Interviewer: A histidine sits on a helix of the target, with side chains from both antibody chains resting against it. What are we looking at?

Designer: An XkdX family protein from Lactobacillaceae, paired with an antibody Fv. Every structure and binding effect here is predicted by computation, not measured.

Interviewer: The target sequence is: MELTATDYEILKAIYTGRVSSGTPVNHFVDYCDNVIGGDPKPLVAAGYIVTDHNEINGLTEKGTKAYEAHAAQESNS

The starting antibody is: VH: EVQLQESGAELMKPGASVKISCKATGYTFTSYEMEWIKQRPGHSLEWIGEIDPEDGDTYYNEKVKGKVTFTADASSNTAYMQLSSLTSEDSAVYYCARMGSSDYYWGQGTTLTVSS VL: DIELTQSPATLSVTPGDSVSLSCRASQSVNVFLHWYQQKSHESPRLLIKYANKLQSGIPSRFSGSGSGTDFTLSINSVETEDFGVYFCQQIHRYPLTFGGGTKLDIK

Structure prediction before any mutation:
């Protein structure tokens, strides 16, 4: 799966704690749409984001590594 | 056009049970959770819980544990909330609501009066 | 449960006045806070999402601010149709909770 700029902003929101563990999935989806302009559902389905009974529960290892690699690339120059 | 149409007002006796319906039109019923909200006269809104109509998964406010049961019927695009062992504390307006990416949609409210 | 405390409970004003309504959370909700207006015998009307996102069709005299635990709904130059009860709601954590409301009355 090829991640877009908005996908990385979604991962960032979870990674940095702006969206903390325990946030309801349906309200996280709405937040992503209204604040970021993206859709987190493909990221959940592709194994980037952990959910636990209707709640966001952090990033998977895959998600964490994807964001960290992206962030390292953004900070180089 | 998205619409949520709730069942009509109910006058019930203490100890009875009641089932309130919420019929959805104008969107894919199974794509969004249905929220239920209680409002007693002169009080704030109280979130009761939600149901995912796709698989029937529910999340209840702990305060209503054992009082309410949510169900959904995808064939009729209708969500239901059943209240059991009614008391005067259950007298309220009950709303169904669907949240989405741009707008929230609310039913018109169902007034429940529990009176001896 | 995250408790939302609204103040004042009642606010009496003359049309044309500007007002600010307070909502305080018992713990941080980041920006996961909505504002609603409810008139007598009506369903709640969503005014503002995520602390400061004005909803389509809501007059620009309404605005919201805040993050974390302290939030404000402002109405610039109150009009007669603005009288009613205003609720805040947090959607940061289950159970979802609402504030006790502020009643905006005509003086």

How do we tell their residues apart?

Designer: H: marks the heavy chain, L: the light chain, and target residues, like that histidine, His27, have no prefix. Numbering is sequential along each chain.

Interviewer: The first round is L:p.Tyr50Trp, in CDR-L2. What happens?

Designer: Predicted binding is stronger, and this becomes the running best. Tyrosine hydrogen-bonds to Asp30 and the backbone of His27 and Tyr31. Tryptophan trades those bonds for one to Asn34, while still lying against Asp30, Tyr31, Asn34 and Val35. Its broader ring may cover this helix face better.

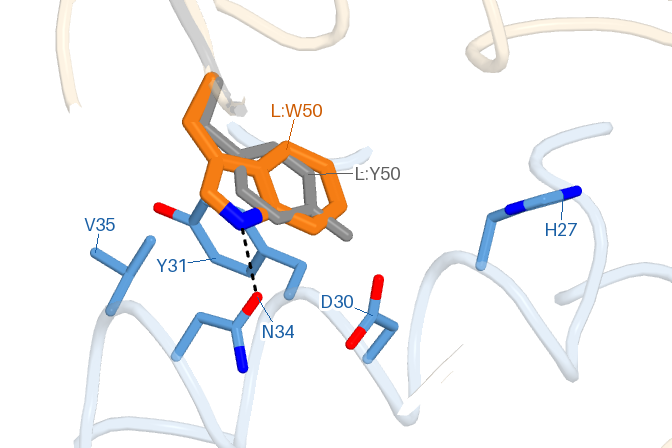
L:p.Tyr50Trp beside Asp30, Tyr31 and Asn34, with the old side chain gray, the new one orange and target residues blue. Throughout, dashed lines are the polar contacts of just the one model drawn; the text counts only contacts that most of the models share.

Interviewer: And L:p.Ile91Val, in CDR-L3?

Designer: It scores above the running best and is kept. Either side chain touches His27, so the contacts don't explain the gain, though the smaller valine may fit more comfortably.

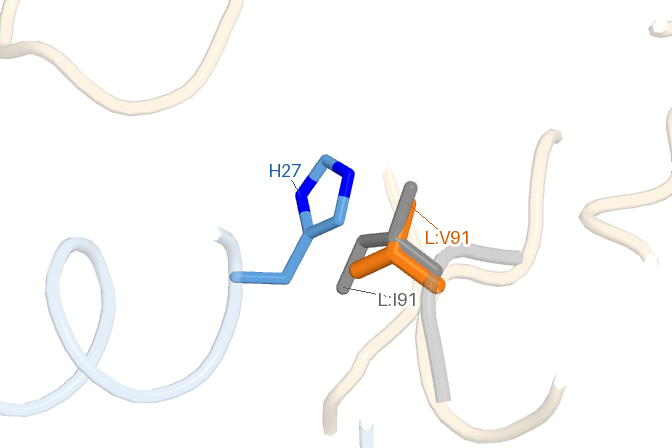
L:p.Ile91Val beside His27.

Interviewer: What about H:p.Tyr59Val in CDR-H2 with H:p.Ser102Met in CDR-H3?

Designer: Predicted binding is about the same, so neither is kept. Tyrosine's contact with His53 and hydrogen bond to Glu55 give way to valine's contact with Asn54. Methionine, like the serine before it, only grazes the target.

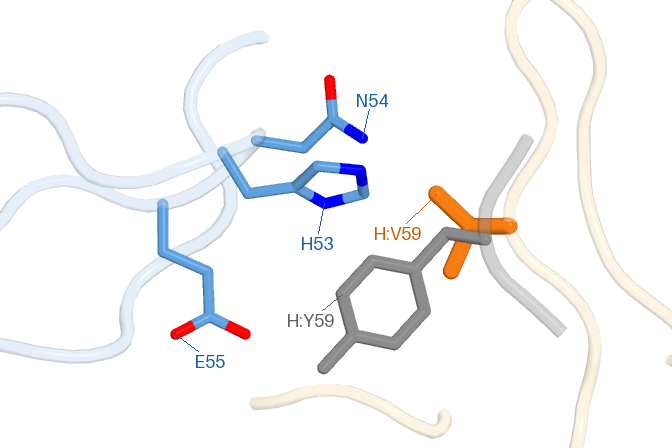
H:p.Tyr59Val near His53, Asn54 and Glu55.

Interviewer: How does H:p.Glu33Tyr, in CDR-H1, fare with L:p.Val91Ile?

Designer: The pair is predicted to bind worse and is dropped. Tyrosine stays against Asn26 but hydrogen-bonds to Asn54, where glutamate bonds to Asn26. Isoleucine still meets His27, but restoring it undoes an earlier gain, so the tyrosine may not be at fault.

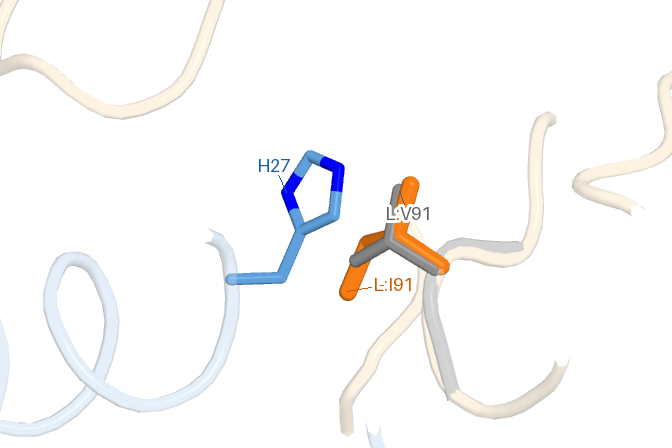
L:p.Val91Ile next to His27.

Interviewer: Next is L:p.Phe32Ile, in CDR-L1.

Designer: The modelled interaction gets much weaker. Phenylalanine nestles against Val19, Thr23 and Tyr31, whereas isoleucine finds no lasting contact. Hydrogen bonds from H:Glu50 to Asn26 and L:Lys49 to Asn34 also go, although L:His92 gains contacts with Ser20 and Thr23. A short, branched side chain probably cannot span this patch.

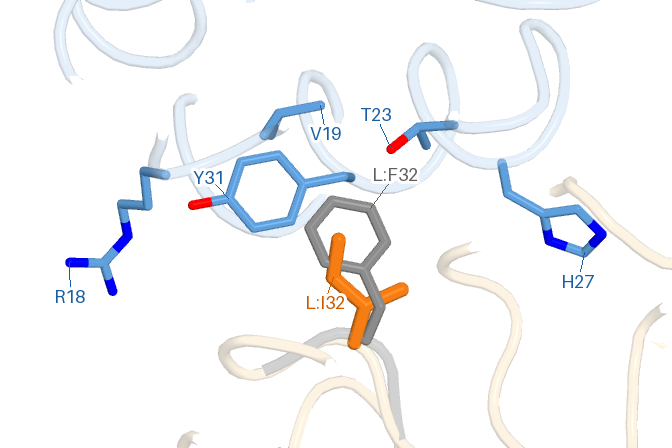
L:p.Phe32Ile among Val19, Thr23 and Tyr31.

Interviewer: What of L:p.Lys49His in the framework, with L:p.Arg93Asn in CDR-L3?

Designer: That scores far below the running best. Beforehand, lysine forms a salt bridge with Asp30 and bonds to Asn34, while arginine bonds to Ser20 and the Ser21 backbone and touches Gly22. The variant cannot be placed reliably on the target, so losing those contacts is only a plausible cause.

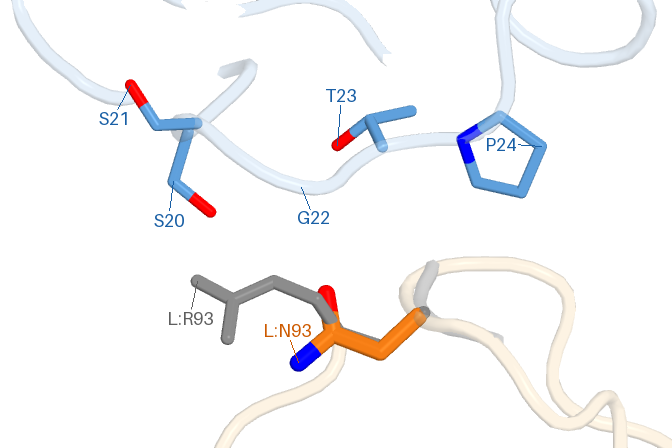
L:p.Arg93Asn overlaid on the earlier design's pose, near Ser20, Ser21 and Gly22.

Interviewer: And L:p.Phe32Tyr together with L:p.Arg93Thr?

Designer: Predicted binding is much weaker. Tyrosine keeps the ring's contacts with Val19, Thr23 and Tyr31, while threonine loses arginine's hold on Ser20, Ser21 and Gly22 and just brushes Pro24. That loss or the ring's added hydroxyl could be responsible; this round can't separate them.

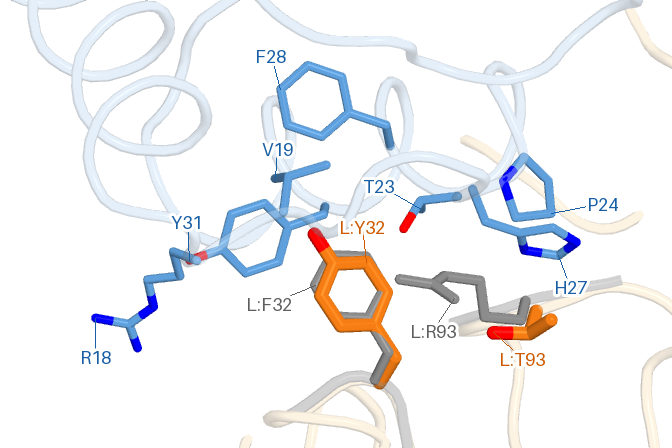
L:p.Phe32Tyr and L:p.Arg93Thr with Val19, Thr23, Pro24 and Tyr31.

Interviewer: Then comes H:p.Asp57Asn, in CDR-H2, with L:p.Trp50Arg.

Designer: It is predicted to bind far worse. In the running best, aspartate bonds to Asn54 and tryptophan covers the helix. The variant has no trustworthy placement, so its contacts are unknown. Exchanging a broad ring for a flexible, charged chain may be costly, but neither substitution is isolated.

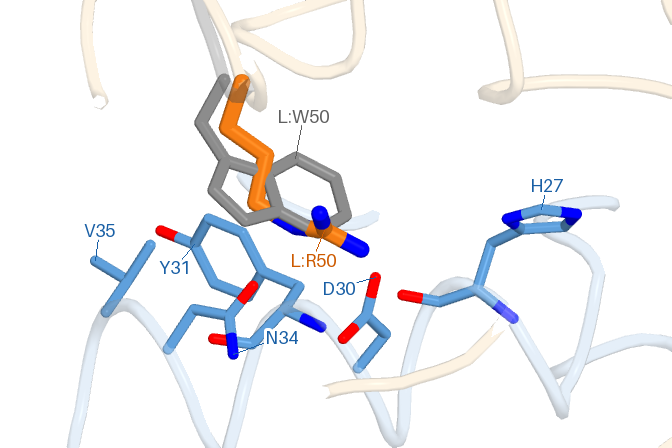
L:p.Trp50Arg overlaid on the earlier design's pose, by Asp30, Tyr31 and Asn34.

Interviewer: What does L:p.Phe32Leu do?

Designer: The modelled interaction gets weaker, so phenylalanine stays. Leucine reaches Tyr31 but misses Val19 and Thr23. Being hydrophobic seems insufficient here without the ring's shape.

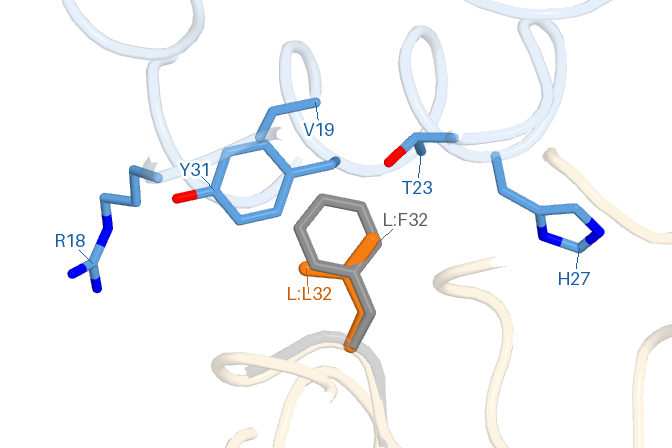
L:p.Phe32Leu near Val19, Thr23 and Tyr31.

Interviewer: How about H:p.Ser101Arg in CDR-H3 with L:p.His92Asn in CDR-L3?

Designer: Together they are predicted to bind better, and both join the running best. Serine hardly reaches Asp30, whereas arginine lies against Asp33, albeit near the similarly charged Lys41. Asparagine keeps the backbone hydrogen bond to Thr23 and trades histidine's bond to Ser20 for another to Thr23. Nearby, L:Asn30 picks up Ser20 as L:Arg93 releases Ser20 and Gly22. The gain could come from either substitution or both.

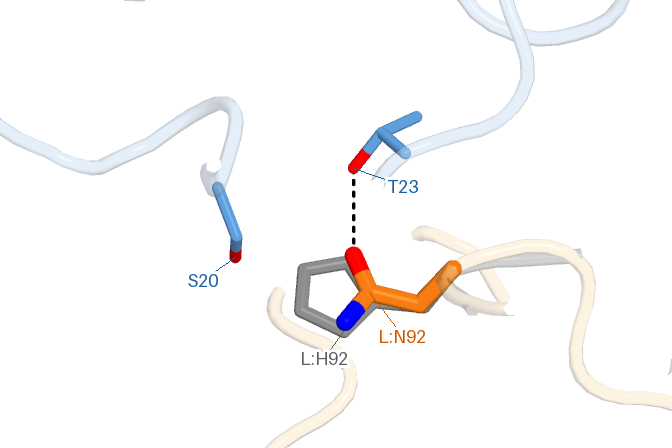
L:p.His92Asn beside Ser20 and Thr23.

Interviewer: And L:p.Lys53Asn, in CDR-L2?

Designer: It scores about level, leaving the running best as it is. Lysine rests on Asn34 and asparagine scarcely reaches it, which suggests that contact contributes little.

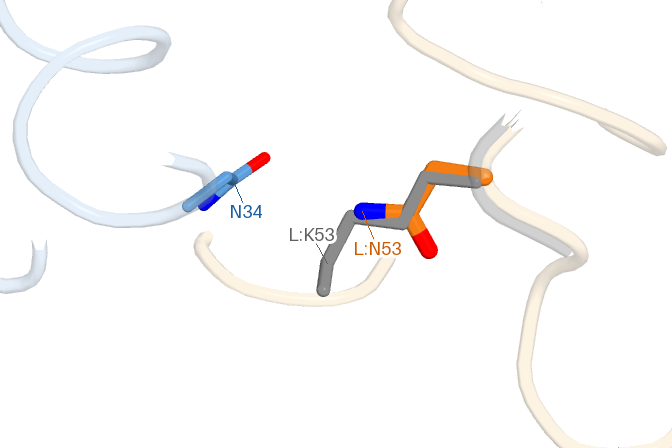
L:p.Lys53Asn near Asn34.

Interviewer: What follows from H:p.Asp57Ala with L:p.Val91Lys?

Designer: Predicted binding is far weaker. Alanine loses the bond to Asn54. Lysine keeps valine's contact with His27 and adds a backbone hydrogen bond, but may put a charge where there is little room or water. H:Arg101 gains a salt bridge with Asp33, while L:Lys49 loses its bridge to Asp30 and L:Trp50 its bond to Asn34. Either substitution could be to blame.

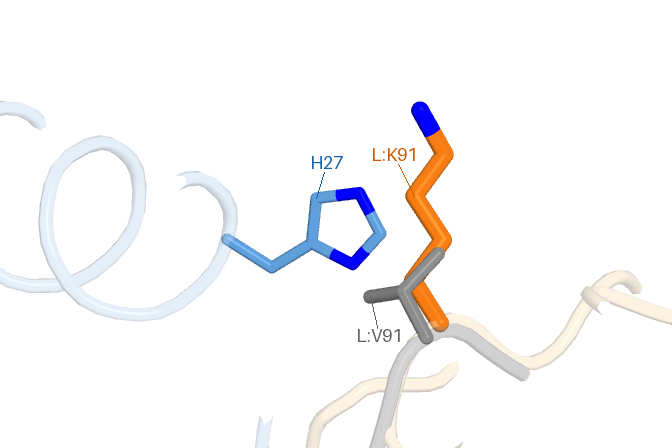
L:p.Val91Lys against His27.

Interviewer: Now H:p.Gly100Lys, in CDR-H3?

Designer: This scores below the running best. Glycine only skims Asp30, while lysine brings a positive charge near Lys41. H:Met99 also leaves His27, and H:Arg101 leaves Asp33 while gaining a backbone bond to Asp30. Repulsion and a shifted loop are both plausible causes.

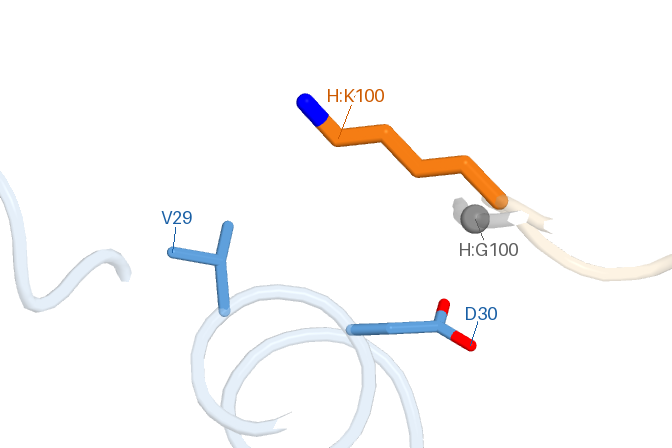
H:p.Gly100Lys near Val29 and Asp30.

Interviewer: What happens with L:p.Asn92Lys?

Designer: The modelled interaction gets far weaker. The backbone bond to Thr23 survives but the side-chain bond goes, and L:Asn30 loses its bonds to Gly17, Arg18 and Ser20. The long, charged side chain seems to unsettle the polar network along this target loop.

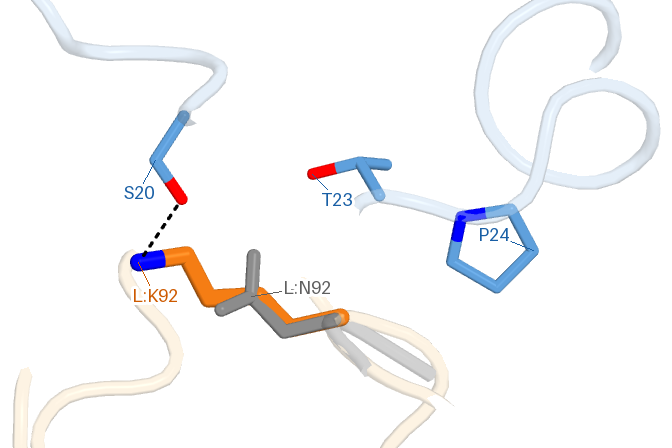
L:p.Asn92Lys by Ser20, Thr23 and Pro24.

Interviewer: And L:p.Lys49Asn?

Designer: It is predicted to bind worse. Asparagine gives up the Asp30 salt bridge and makes only glancing contact with Asn34, which also loses its bond to L:Trp50. New heavy-chain hydrogen bonds to Asn26 and His27 apparently don't make up for lysine's charge and reach.

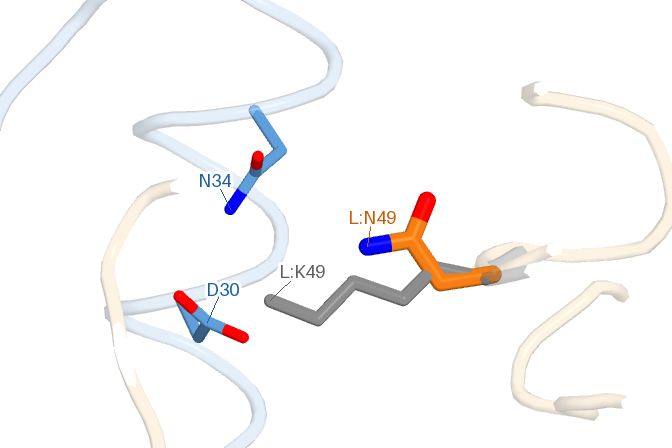
L:p.Lys49Asn near Asp30 and Asn34.

Interviewer: What about L:p.Arg93Thr alone?

Designer: Predicted binding is essentially unchanged, and arginine stays. Threonine loses the bond to the Ser21 backbone and brushes Gly22 and Pro24. This casts suspicion on L:p.Phe32Tyr in the earlier pair, though arginine has more contacts to lose in that background.

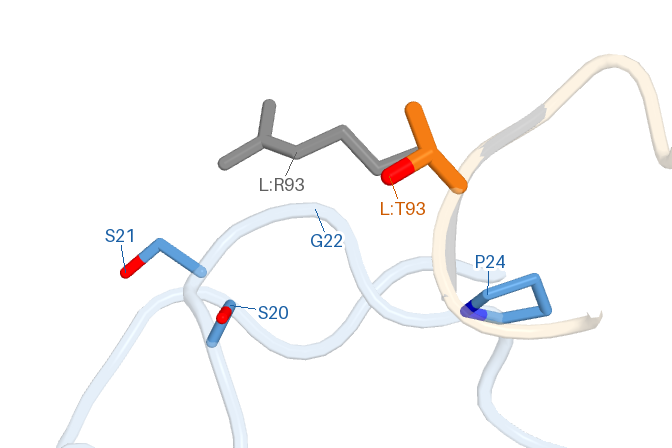
L:p.Arg93Thr beside Ser21, Gly22 and Pro24.

Interviewer: How does L:p.Asn30Tyr, in CDR-L1, do?

Designer: Predicted binding is weaker. Asparagine bonds to Ser20 and the backbone of Gly17 and Arg18. Tyrosine instead leans on Arg18 and Tyr31 and bonds to the latter. Even with its neighbours gaining contacts, the ring appears to suit this loop less than a small amide does.

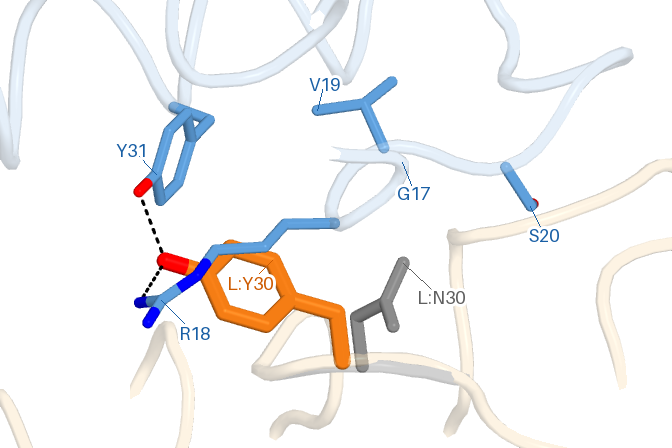
L:p.Asn30Tyr with Gly17, Arg18, Ser20 and Tyr31.

Interviewer: And H:p.Gly100Ala with L:p.Trp50Tyr?

Designer: The pair scores about even with the running best and isn't kept. Alanine, like glycine, hardly meets Asp30. Tyrosine recovers its original hydrogen bonds in place of the one to Asn34. H:Arg101 forms a salt bridge with Asp33 and moves clear of Lys41, while L:Lys49 loses its bridge. These shifts may offset tryptophan's earlier advantage.

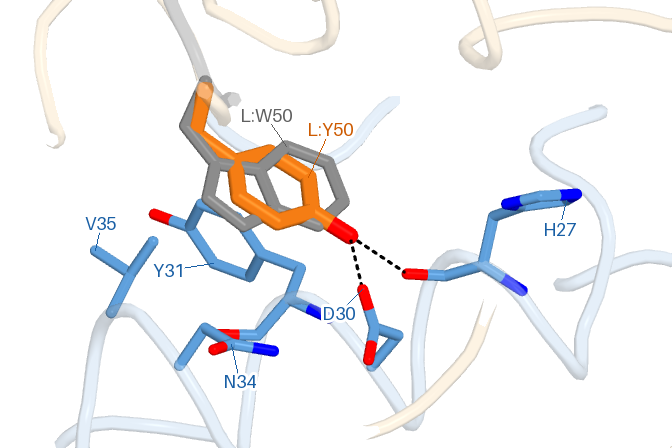
L:p.Trp50Tyr beside His27, Asp30, Tyr31 and Asn34.

Interviewer: Which design comes out best overall?

Designer: The one carrying L:p.Tyr50Trp, L:p.Ile91Val, L:p.His92Asn and H:p.Ser101Arg. It is predicted to bind far better than the start, with a confidently modelled interface.

Its sequence is: VH: EVQLQESGAELMKPGASVKISCKATGYTFTSYEMEWIKQRPGHSLEWIGEIDPEDGDTYYNEKVKGKVTFTADASSNTAYMQLSSLTSEDSAVYYCARMGRSDYYWGQGTTLTVSS VL: DIELTQSPATLSVTPGDSVSLSCRASQSVNVFLHWYQQKSHESPRLLIKWANKLQSGIPSRFSGSGSGTDFTLSINSVETEDFGVYFCQQVNRYPLTFGGGTKLDIK

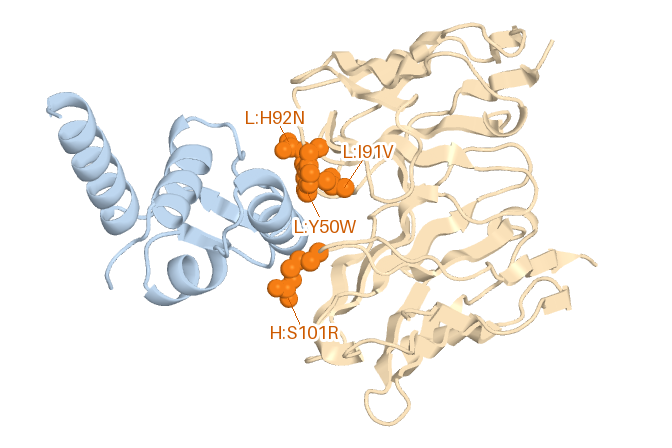
The whole final complex, with the target pale blue, the binder pale orange and side chains that differ from the start as orange spheres.

Interviewer: So what does this target want from a binder?

Designer: On the helix, the predictions favor a broad aromatic ring, L:Trp50, beside a long positive side chain, L:Lys49, that reaches Asp30. Against His27 they favor the compact, hydrophobic L:Val91, alongside L:Leu96 and H:Met99, which go untested. They prefer L:Phe32 spanning Val19, Thr23 and Tyr31, and the small amides L:Asn30 and L:Asn92 bonding to the loop from Gly17 to Thr23. H:Arg101 may help at Asp33, though its effect is never isolated, while H:Tyr59, L:Lys53 and, in the final design, L:Arg93 look more tolerant of change.

The predictions argue against aliphatic replacements for L:Phe32, a bulky ring in place of L:Asn30, a short neutral residue in place of L:Lys49, and lysine in place of L:Asn92, H:Gly100 or possibly L:Val91.